Substitutions in a minibinder designed against clostridial PilT

The starting design was a 94-residue helical minibinder, modelled against the twitching motility protein PilT from Clostridia. It sat on a surface made up of target helices, a short stretch of strand and the adjoining loops. None of the binders was made or assayed, and all structures and binding effects are predictions.

Target sequence, possibly a single domain of the protein: MLHIFCDRKGSGKTKSLIESANKMAINSKGNVVYIDDDNGPIFQLDNKIRFISTEEYDLKDSNHFYGFLCGILSQDYDVSVVYVDGLFNIIERKIDDTAHLFSKIEKLSQKYNVDFYLNINIEKHEVPEFMKKYIA

Starting design: SELERIADIVGRVLGASDRSYDRLERATSDPEIVLKLAEARLFNYETKAANLLGMAAAAESEEERRRLLEKREEVLARVARARPRVEAARARVQ

The binder met the target in two main areas. In the first, binder Ile9, Arg12 and Val13, from helix 1 and the following loop, gathered around target Ile42, while binder Leu14 formed a backbone hydrogen bond with target Phe51. In the second, binder helix 3 laid Lys48, Asn51 and Met55 against target Tyr57, with the latter two also reaching target Phe68. Beyond that helix, binder Glu60 and Glu64 hydrogen-bonded to target Asn63 and His64, respectively. Each mutant was built on the best design so far and compared with it, and all substitutions were in the binder.

(1) A58V, near the end of helix 3, was predicted to weaken binding. Binder Ala58 had rested against target Asn63, and the valine mutant could not be placed on the target with confidence. Valine branches right beside the backbone, a shape that may have suited this helical position poorly.

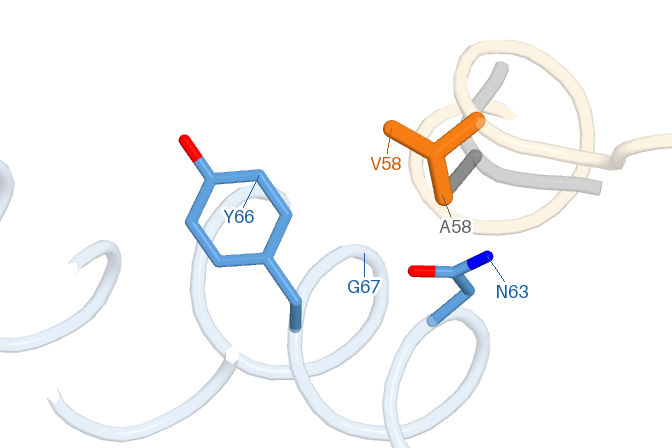
Close-up of A58V with target Asn63, Tyr66 and Gly67, showing the old side chain in gray, the new one in orange and target residues in blue. Here and below, any dashes link polar atoms that lie close in one sampled model; the text follows the consensus of the predictions, so the two can differ.

(2) G11E, in helix 1, was predicted to be tolerated. Neither glycine nor glutamate made steady contact with the target, which probably explains why an added side chain and charge mattered so little. The substitution was not carried forward.

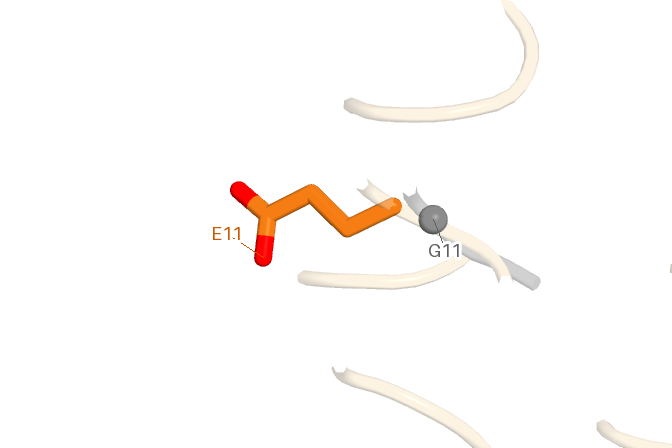
Close-up of G11E, with no target residue near enough to be drawn.

(3) V13R/E64L, in the loop after helix 1 and in helix 4, was inferior by the score. Binder Val13 had made a nonpolar contact with target Ile42, and binder Glu64 had hydrogen-bonded to target His64. No reliable binding mode emerged for the mutant. Arginine would bring a charge to a hydrophobic contact, and a leucine side chain cannot hydrogen-bond, so either change could have been responsible.

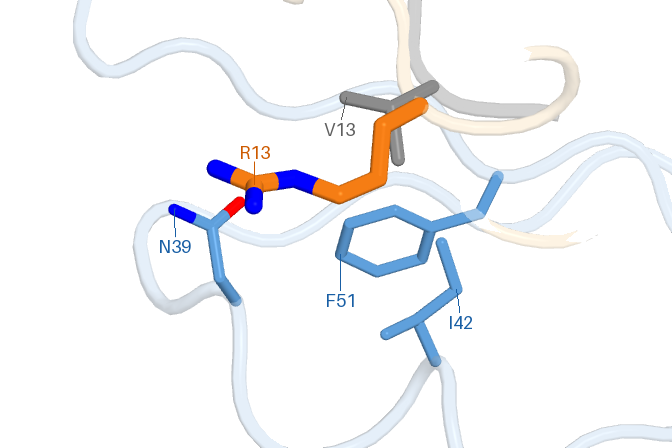
Close-up of V13R with target Asn39, Ile42 and Phe51.

(4) R12W/N51Y, in helices 1 and 3, was predicted to destabilize the complex. Binder Arg12 had hydrogen-bonded to the backbone of target Ile42, and binder Asn51 to target Tyr57 and the backbone of target Ile72. With two large aromatic residues in their place, the binder's position became uncertain. Lost hydrogen bonds and crowding were both plausible causes, but the effects of the two substitutions could not be separated.

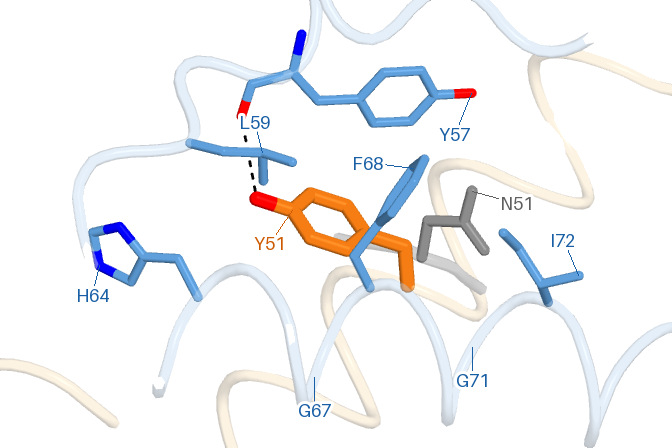
Close-up of N51Y with target residues including Tyr57, Phe68, Gly71 and Ile72.

(5) L14F, in the loop after helix 1, left predicted binding about the same. Like leucine, phenylalanine paired its backbone with target Phe51 and lay against target Ile52. The ring also reached target Tyr57, and binder Arg12 gained a hydrogen bond to the backbone of target Asn47. The site appeared to have room for a larger hydrophobic residue without rewarding it, and leucine was retained.

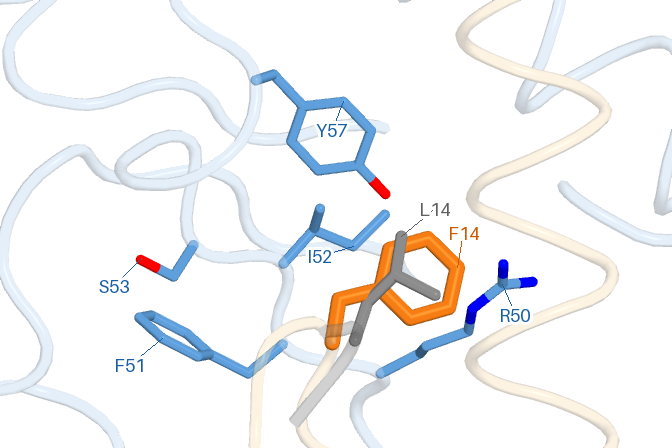
Close-up of L14F with target residues including Phe51, Ile52 and Tyr57.

(6) K71M, in helix 4, was predicted to be damaging. Binder Lys71 had only grazed target Asp58, yet the methionine mutant had no dependable placement. The loss of a positive charge near that aspartate may have mattered, but so slight a contact did not explain the result.

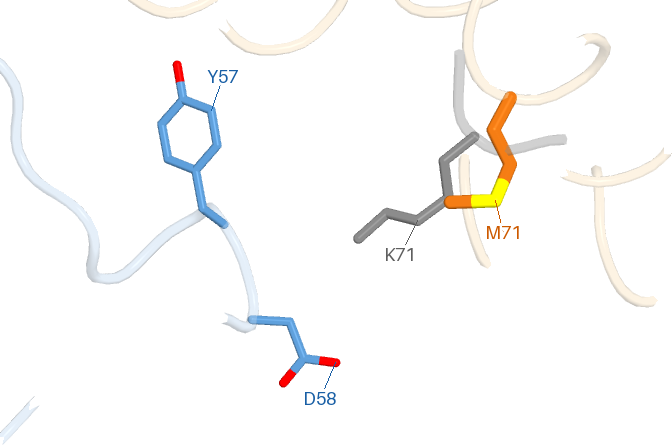
Close-up of K71M with target Tyr57 and Asp58.

(7) N51D, in helix 3, was predicted to impair binding. The modelled complex was too uncertain for new contacts to be read. Aspartate is close to asparagine in size, but it cannot donate the hydrogen bond that binder Asn51 had made to the backbone of target Ile72. It would also put a negative charge beside target Tyr57 and Phe68, where shedding water would probably be costly.

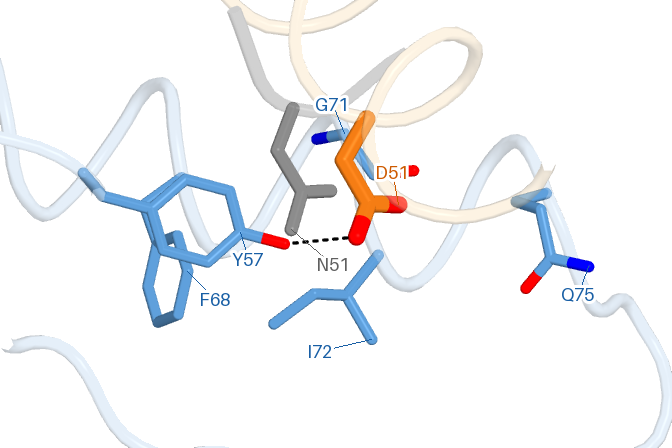
Close-up of N51D with target Tyr57, Phe68, Gly71, Ile72 and Gln75.

(8) G15K, in the loop after helix 1, gave a mutant that was inferior by the score. Binder Gly15 had been in marginal contact with target Glu56. Although lysine offered that residue an opposite charge, the mutant was not docked convincingly. The loop may have needed glycine's small size or its wider range of backbone angles.

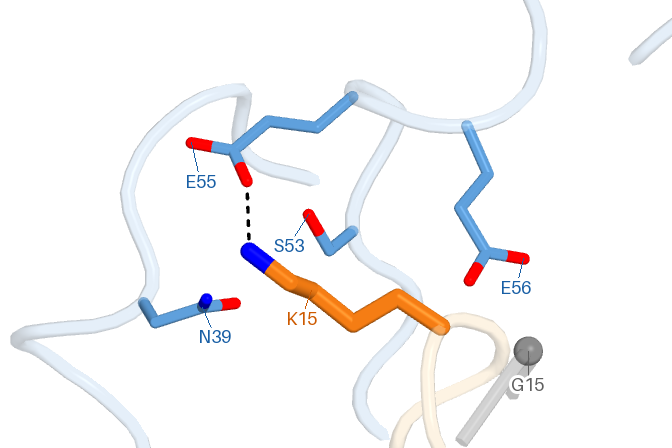
Close-up of G15K with target Asn39, Ser53, Glu55 and Glu56.

(9) N51L, in helix 3, was predicted to be tolerated. Leucine gave up both of asparagine's hydrogen bonds to the target and instead nestled among target Tyr57, Phe68, Gly71 and Ile72. Nonpolar packing apparently made up for the lost bonds, suggesting that this site did not require a polar residue. With no clear gain, the starting design remained the best design so far.

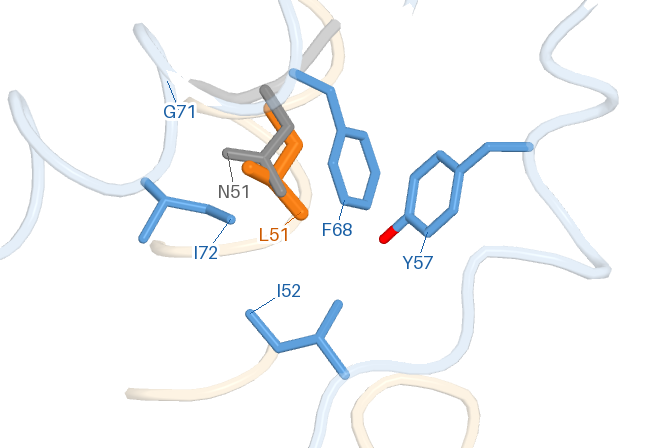
Close-up of N51L with target Ile52, Tyr57, Phe68, Gly71 and Ile72.

(10) R5I, in helix 1, was neutral by the score. Neither side chain engaged the target consistently, so exchanging a charged residue for a hydrophobic one presumably had little bearing on the interface. Elsewhere, binder Thr47 came into contact with target Gln75, without evident benefit. The substitution was not kept.

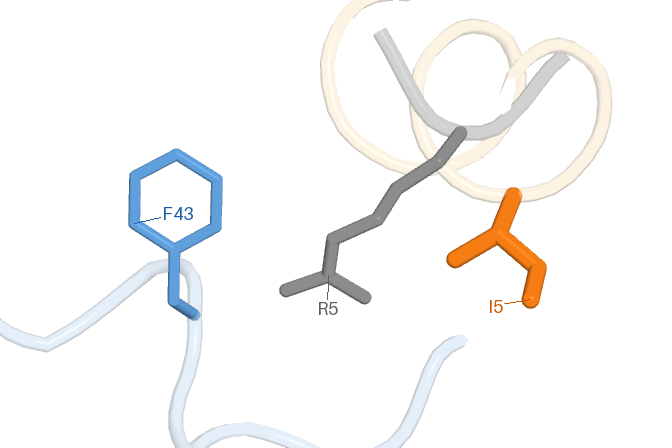
Close-up of R5I with target Phe43.

(11) R12E/L14I, in helix 1 and the following loop, was predicted to weaken binding. Binder Arg12 had lain against target Ile42 and Asn47, and binder Leu14 against target Ile52, but no trustworthy arrangement was obtained for the mutant. Glutamate reversed the charge and could not replace arginine as a hydrogen-bond donor to the target backbone. Isoleucine's branching might also have disturbed the pairing with target Phe51, and neither substitution was examined alone.

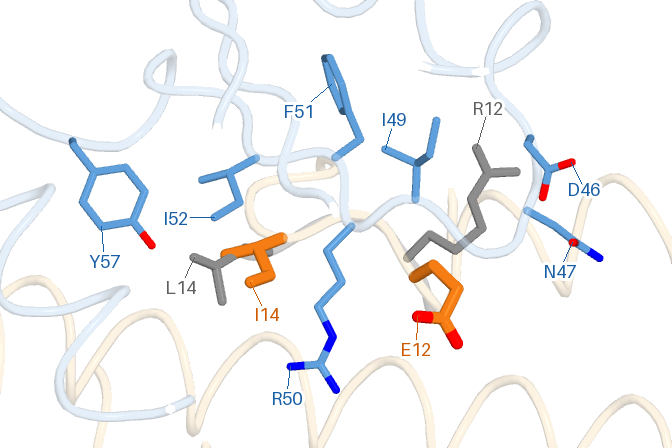
Close-up of R12E/L14I with target residues including Asp46, Asn47, Phe51 and Ile52.

(12) E60L, in the loop between helices 3 and 4, made little difference to predicted binding. Binder Glu60 had hydrogen-bonded to target Asn63, which leucine merely brushed. The close approach of two positive residues, binder Arg67 and target Lys60, also disappeared. Either the hydrogen bond was worth little or the two effects offset each other, and glutamate stayed in place.

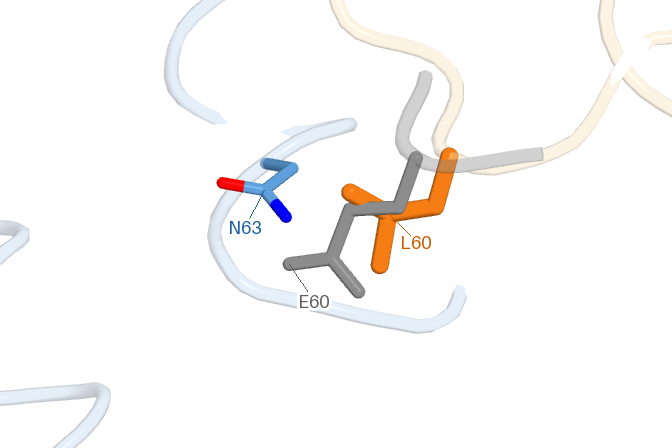
Close-up of E60L with target Asn63.

(13) R67E, in helix 4, was neither superior nor inferior by the score. It removed the positive charge near target Lys60, but the glutamate found no steady partner. Meanwhile, binder Thr47 touched target Gln75, and binder Glu64 came close to the similarly charged target Asp61. One repulsion may simply have been traded for another. The starting design was still the best design so far.

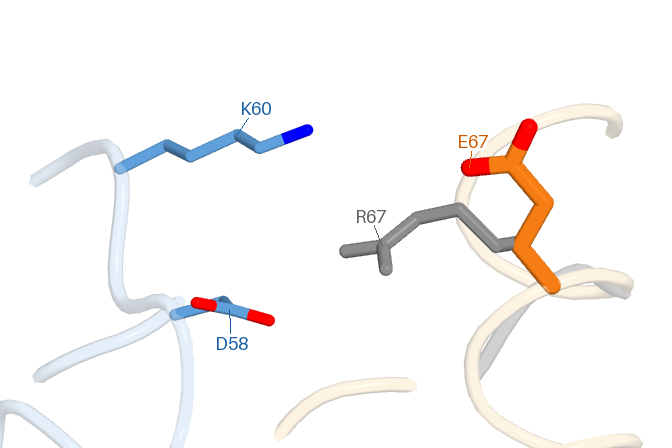
Close-up of R67E with target Asp58 and Lys60.

(14) A59S/E64D, in the loop after helix 3 and in helix 4, was predicted to strengthen binding greatly. Binder Ala59 had made no steady target contact, whereas serine lightly touched target His64. Binder Asp64 kept the hydrogen bond to that histidine but no longer lay against it as the longer glutamate had, and binder Ala50 gained a contact with target Gly71. The shorter acid and the added hydroxyl may have let this end of the binder settle more favorably. The contact changes were modest for so large an effect, however, and neither substitution could be credited alone. Both were carried forward in the new best design so far.

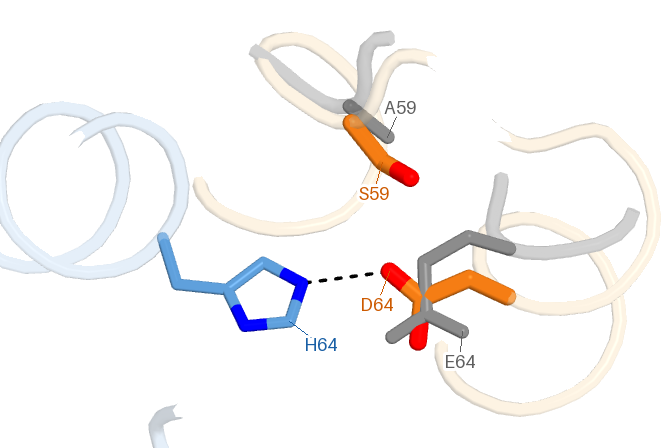
Close-up of A59S/E64D with target His64.

(15) L14G/K48F, in the loop after helix 1 and in helix 3, was predicted to be damaging relative to the A59S/E64D design. Glycine preserved the backbone hydrogen bond with target Phe51 but lost the contacts that binder Leu14 had made in that design with target Ile52 and Tyr57. Binder Lys48 had formed a salt bridge with target Glu56, whereas phenylalanine only leaned on that residue and on target Tyr57. Binder Lys71 gained a hydrogen bond to the backbone of target Glu56, which seemingly did not offset the lost packing, the lost charge pair or both.

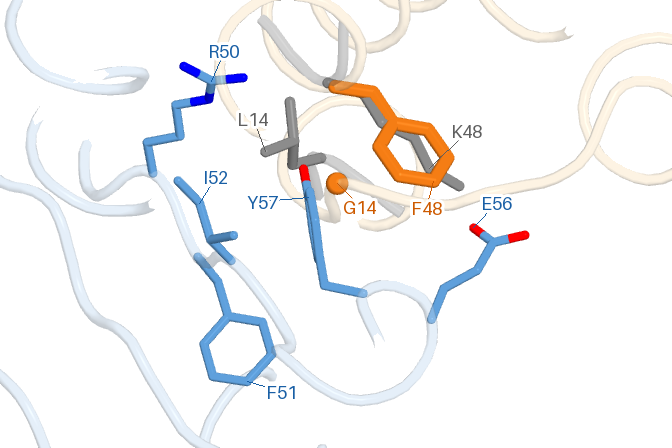
Close-up of L14G/K48F with target Arg50, Phe51, Ile52, Glu56 and Tyr57.

(16) N51K, in helix 3, was predicted to destabilize the complex severely. Lysine still hydrogen-bonded to target Tyr57 and lay against target Tyr57, Phe68 and Ile72. However, the bond to the backbone of target Ile72 and the contact with target Gly71 were gone, and binder Ile9 lost touch with target Phe43. As with aspartate, the likely cost was an unpaired charge in a largely hydrophobic pocket. A59S/E64D remained the best design so far.

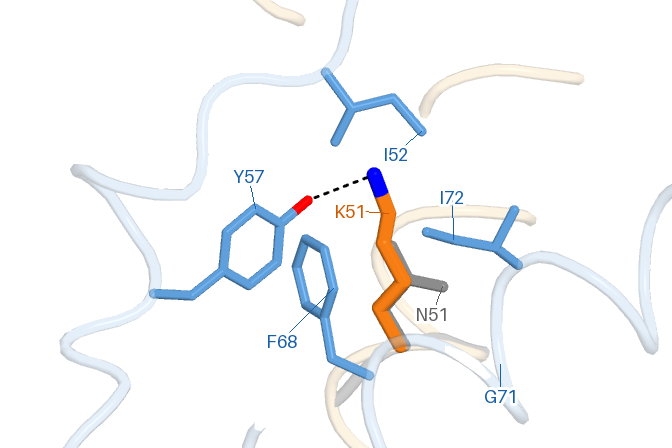
Close-up of N51K with target Ile52, Tyr57, Phe68, Gly71 and Ile72.

(17) A58Q, near the end of helix 3, was predicted to be advantageous. Glutamine kept alanine's contact with target Asn63 and extended to target Tyr66. Nearby, binder Ser59 gained a hydrogen bond to target His64, and binder Asp64 formed a salt bridge with target Lys60. Set beside the valine result, this suggested that the position could accept a larger side chain if it was flexible and unbranched near the backbone, although the two were tried in different backgrounds. A58Q was carried forward with A59S/E64D.

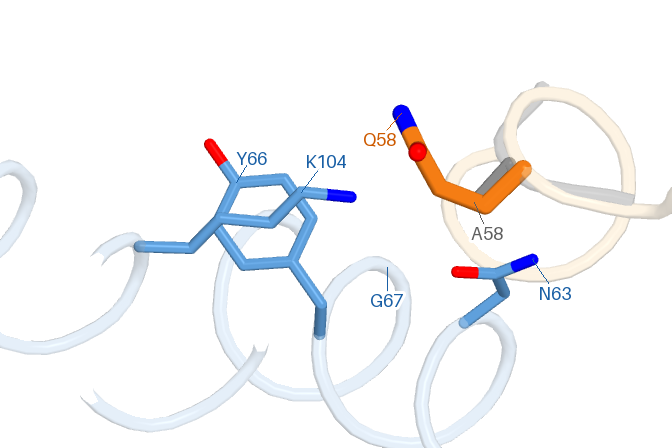
Close-up of A58Q with target Asn63, Tyr66, Gly67 and Lys104.

(18) N51I, in helix 3, was predicted to improve binding over A58Q/A59S/E64D and was kept. Isoleucine gave up asparagine's hydrogen bonds and its contact with target Gly71, and fitted against target Tyr57, Phe68 and Ile72. Elsewhere, binder Arg12 exchanged a hydrogen bond to the backbone of target Ile49 for packing against that residue, and binder Val13 reached target Phe51. Contacts of binder Ile9 with target Phe43 and of binder Lys48 with target Tyr57 were lost. A nonpolar side chain plausibly suited the pocket, but leucine had been only neutral, so isoleucine's shape or the substitutions already present probably contributed.

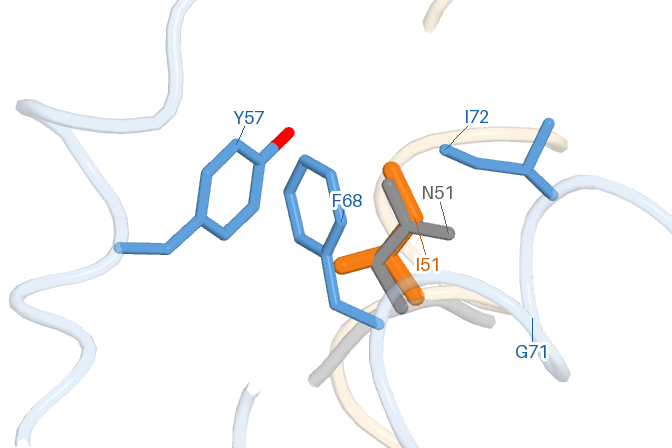
Close-up of N51I with target Tyr57, Phe68, Gly71 and Ile72.

The best design overall carried N51I/A58Q/A59S/E64D. It was far superior to the starting design by the score, and its interface was predicted with confidence.

Final design: SELERIADIVGRVLGASDRSYDRLERATSDPEIVLKLAEARLFNYETKAAILLGMAAQSESEEDRRRLLEKREEVLARVARARPRVEAARARVQ

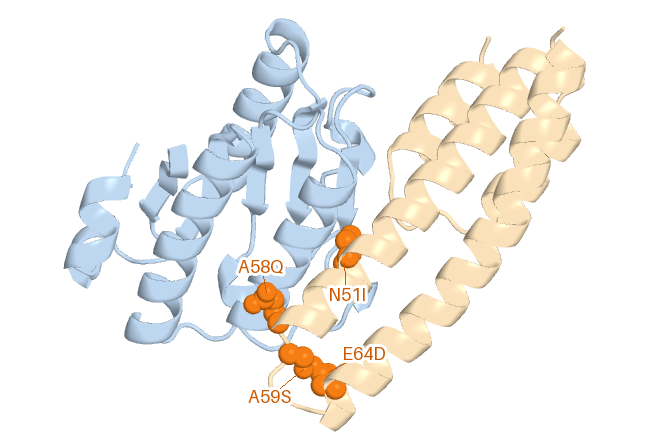
The whole final complex, with the target in pale blue, the binder in pale orange and the side chains that differ from the starting design as orange spheres.

Taken together, the predictions favored a binder with a hydrophobic center on helix 3, where Ile51 and Met55 both lay against target Tyr57 and Phe68. Binder position 51 called for an uncharged side chain of moderate size: isoleucine was preferred to asparagine, and leucine matched asparagine. At the target strand, the favored arrangement had binder Arg12 donating hydrogen bonds to the target backbone, binder Val13 covering target Ile42, and leucine or phenylalanine at binder position 14 against target Ile52. Support for keeping binder Arg12 and Val13, and the salt bridge from binder Lys48 to target Glu56, came only from modelled contacts and double mutants.

Around target Asn63, His64 and Tyr66, the predictions favored polar binder residues, namely glutamine at position 58 and the combination of Ser59 and Asp64. They argued against a charge of either sign at binder position 51, valine at 58, lysine in place of Gly15 and methionine in place of Lys71. The substitutions tried at binder positions 5, 11, 60 and 67 left predicted binding essentially unchanged.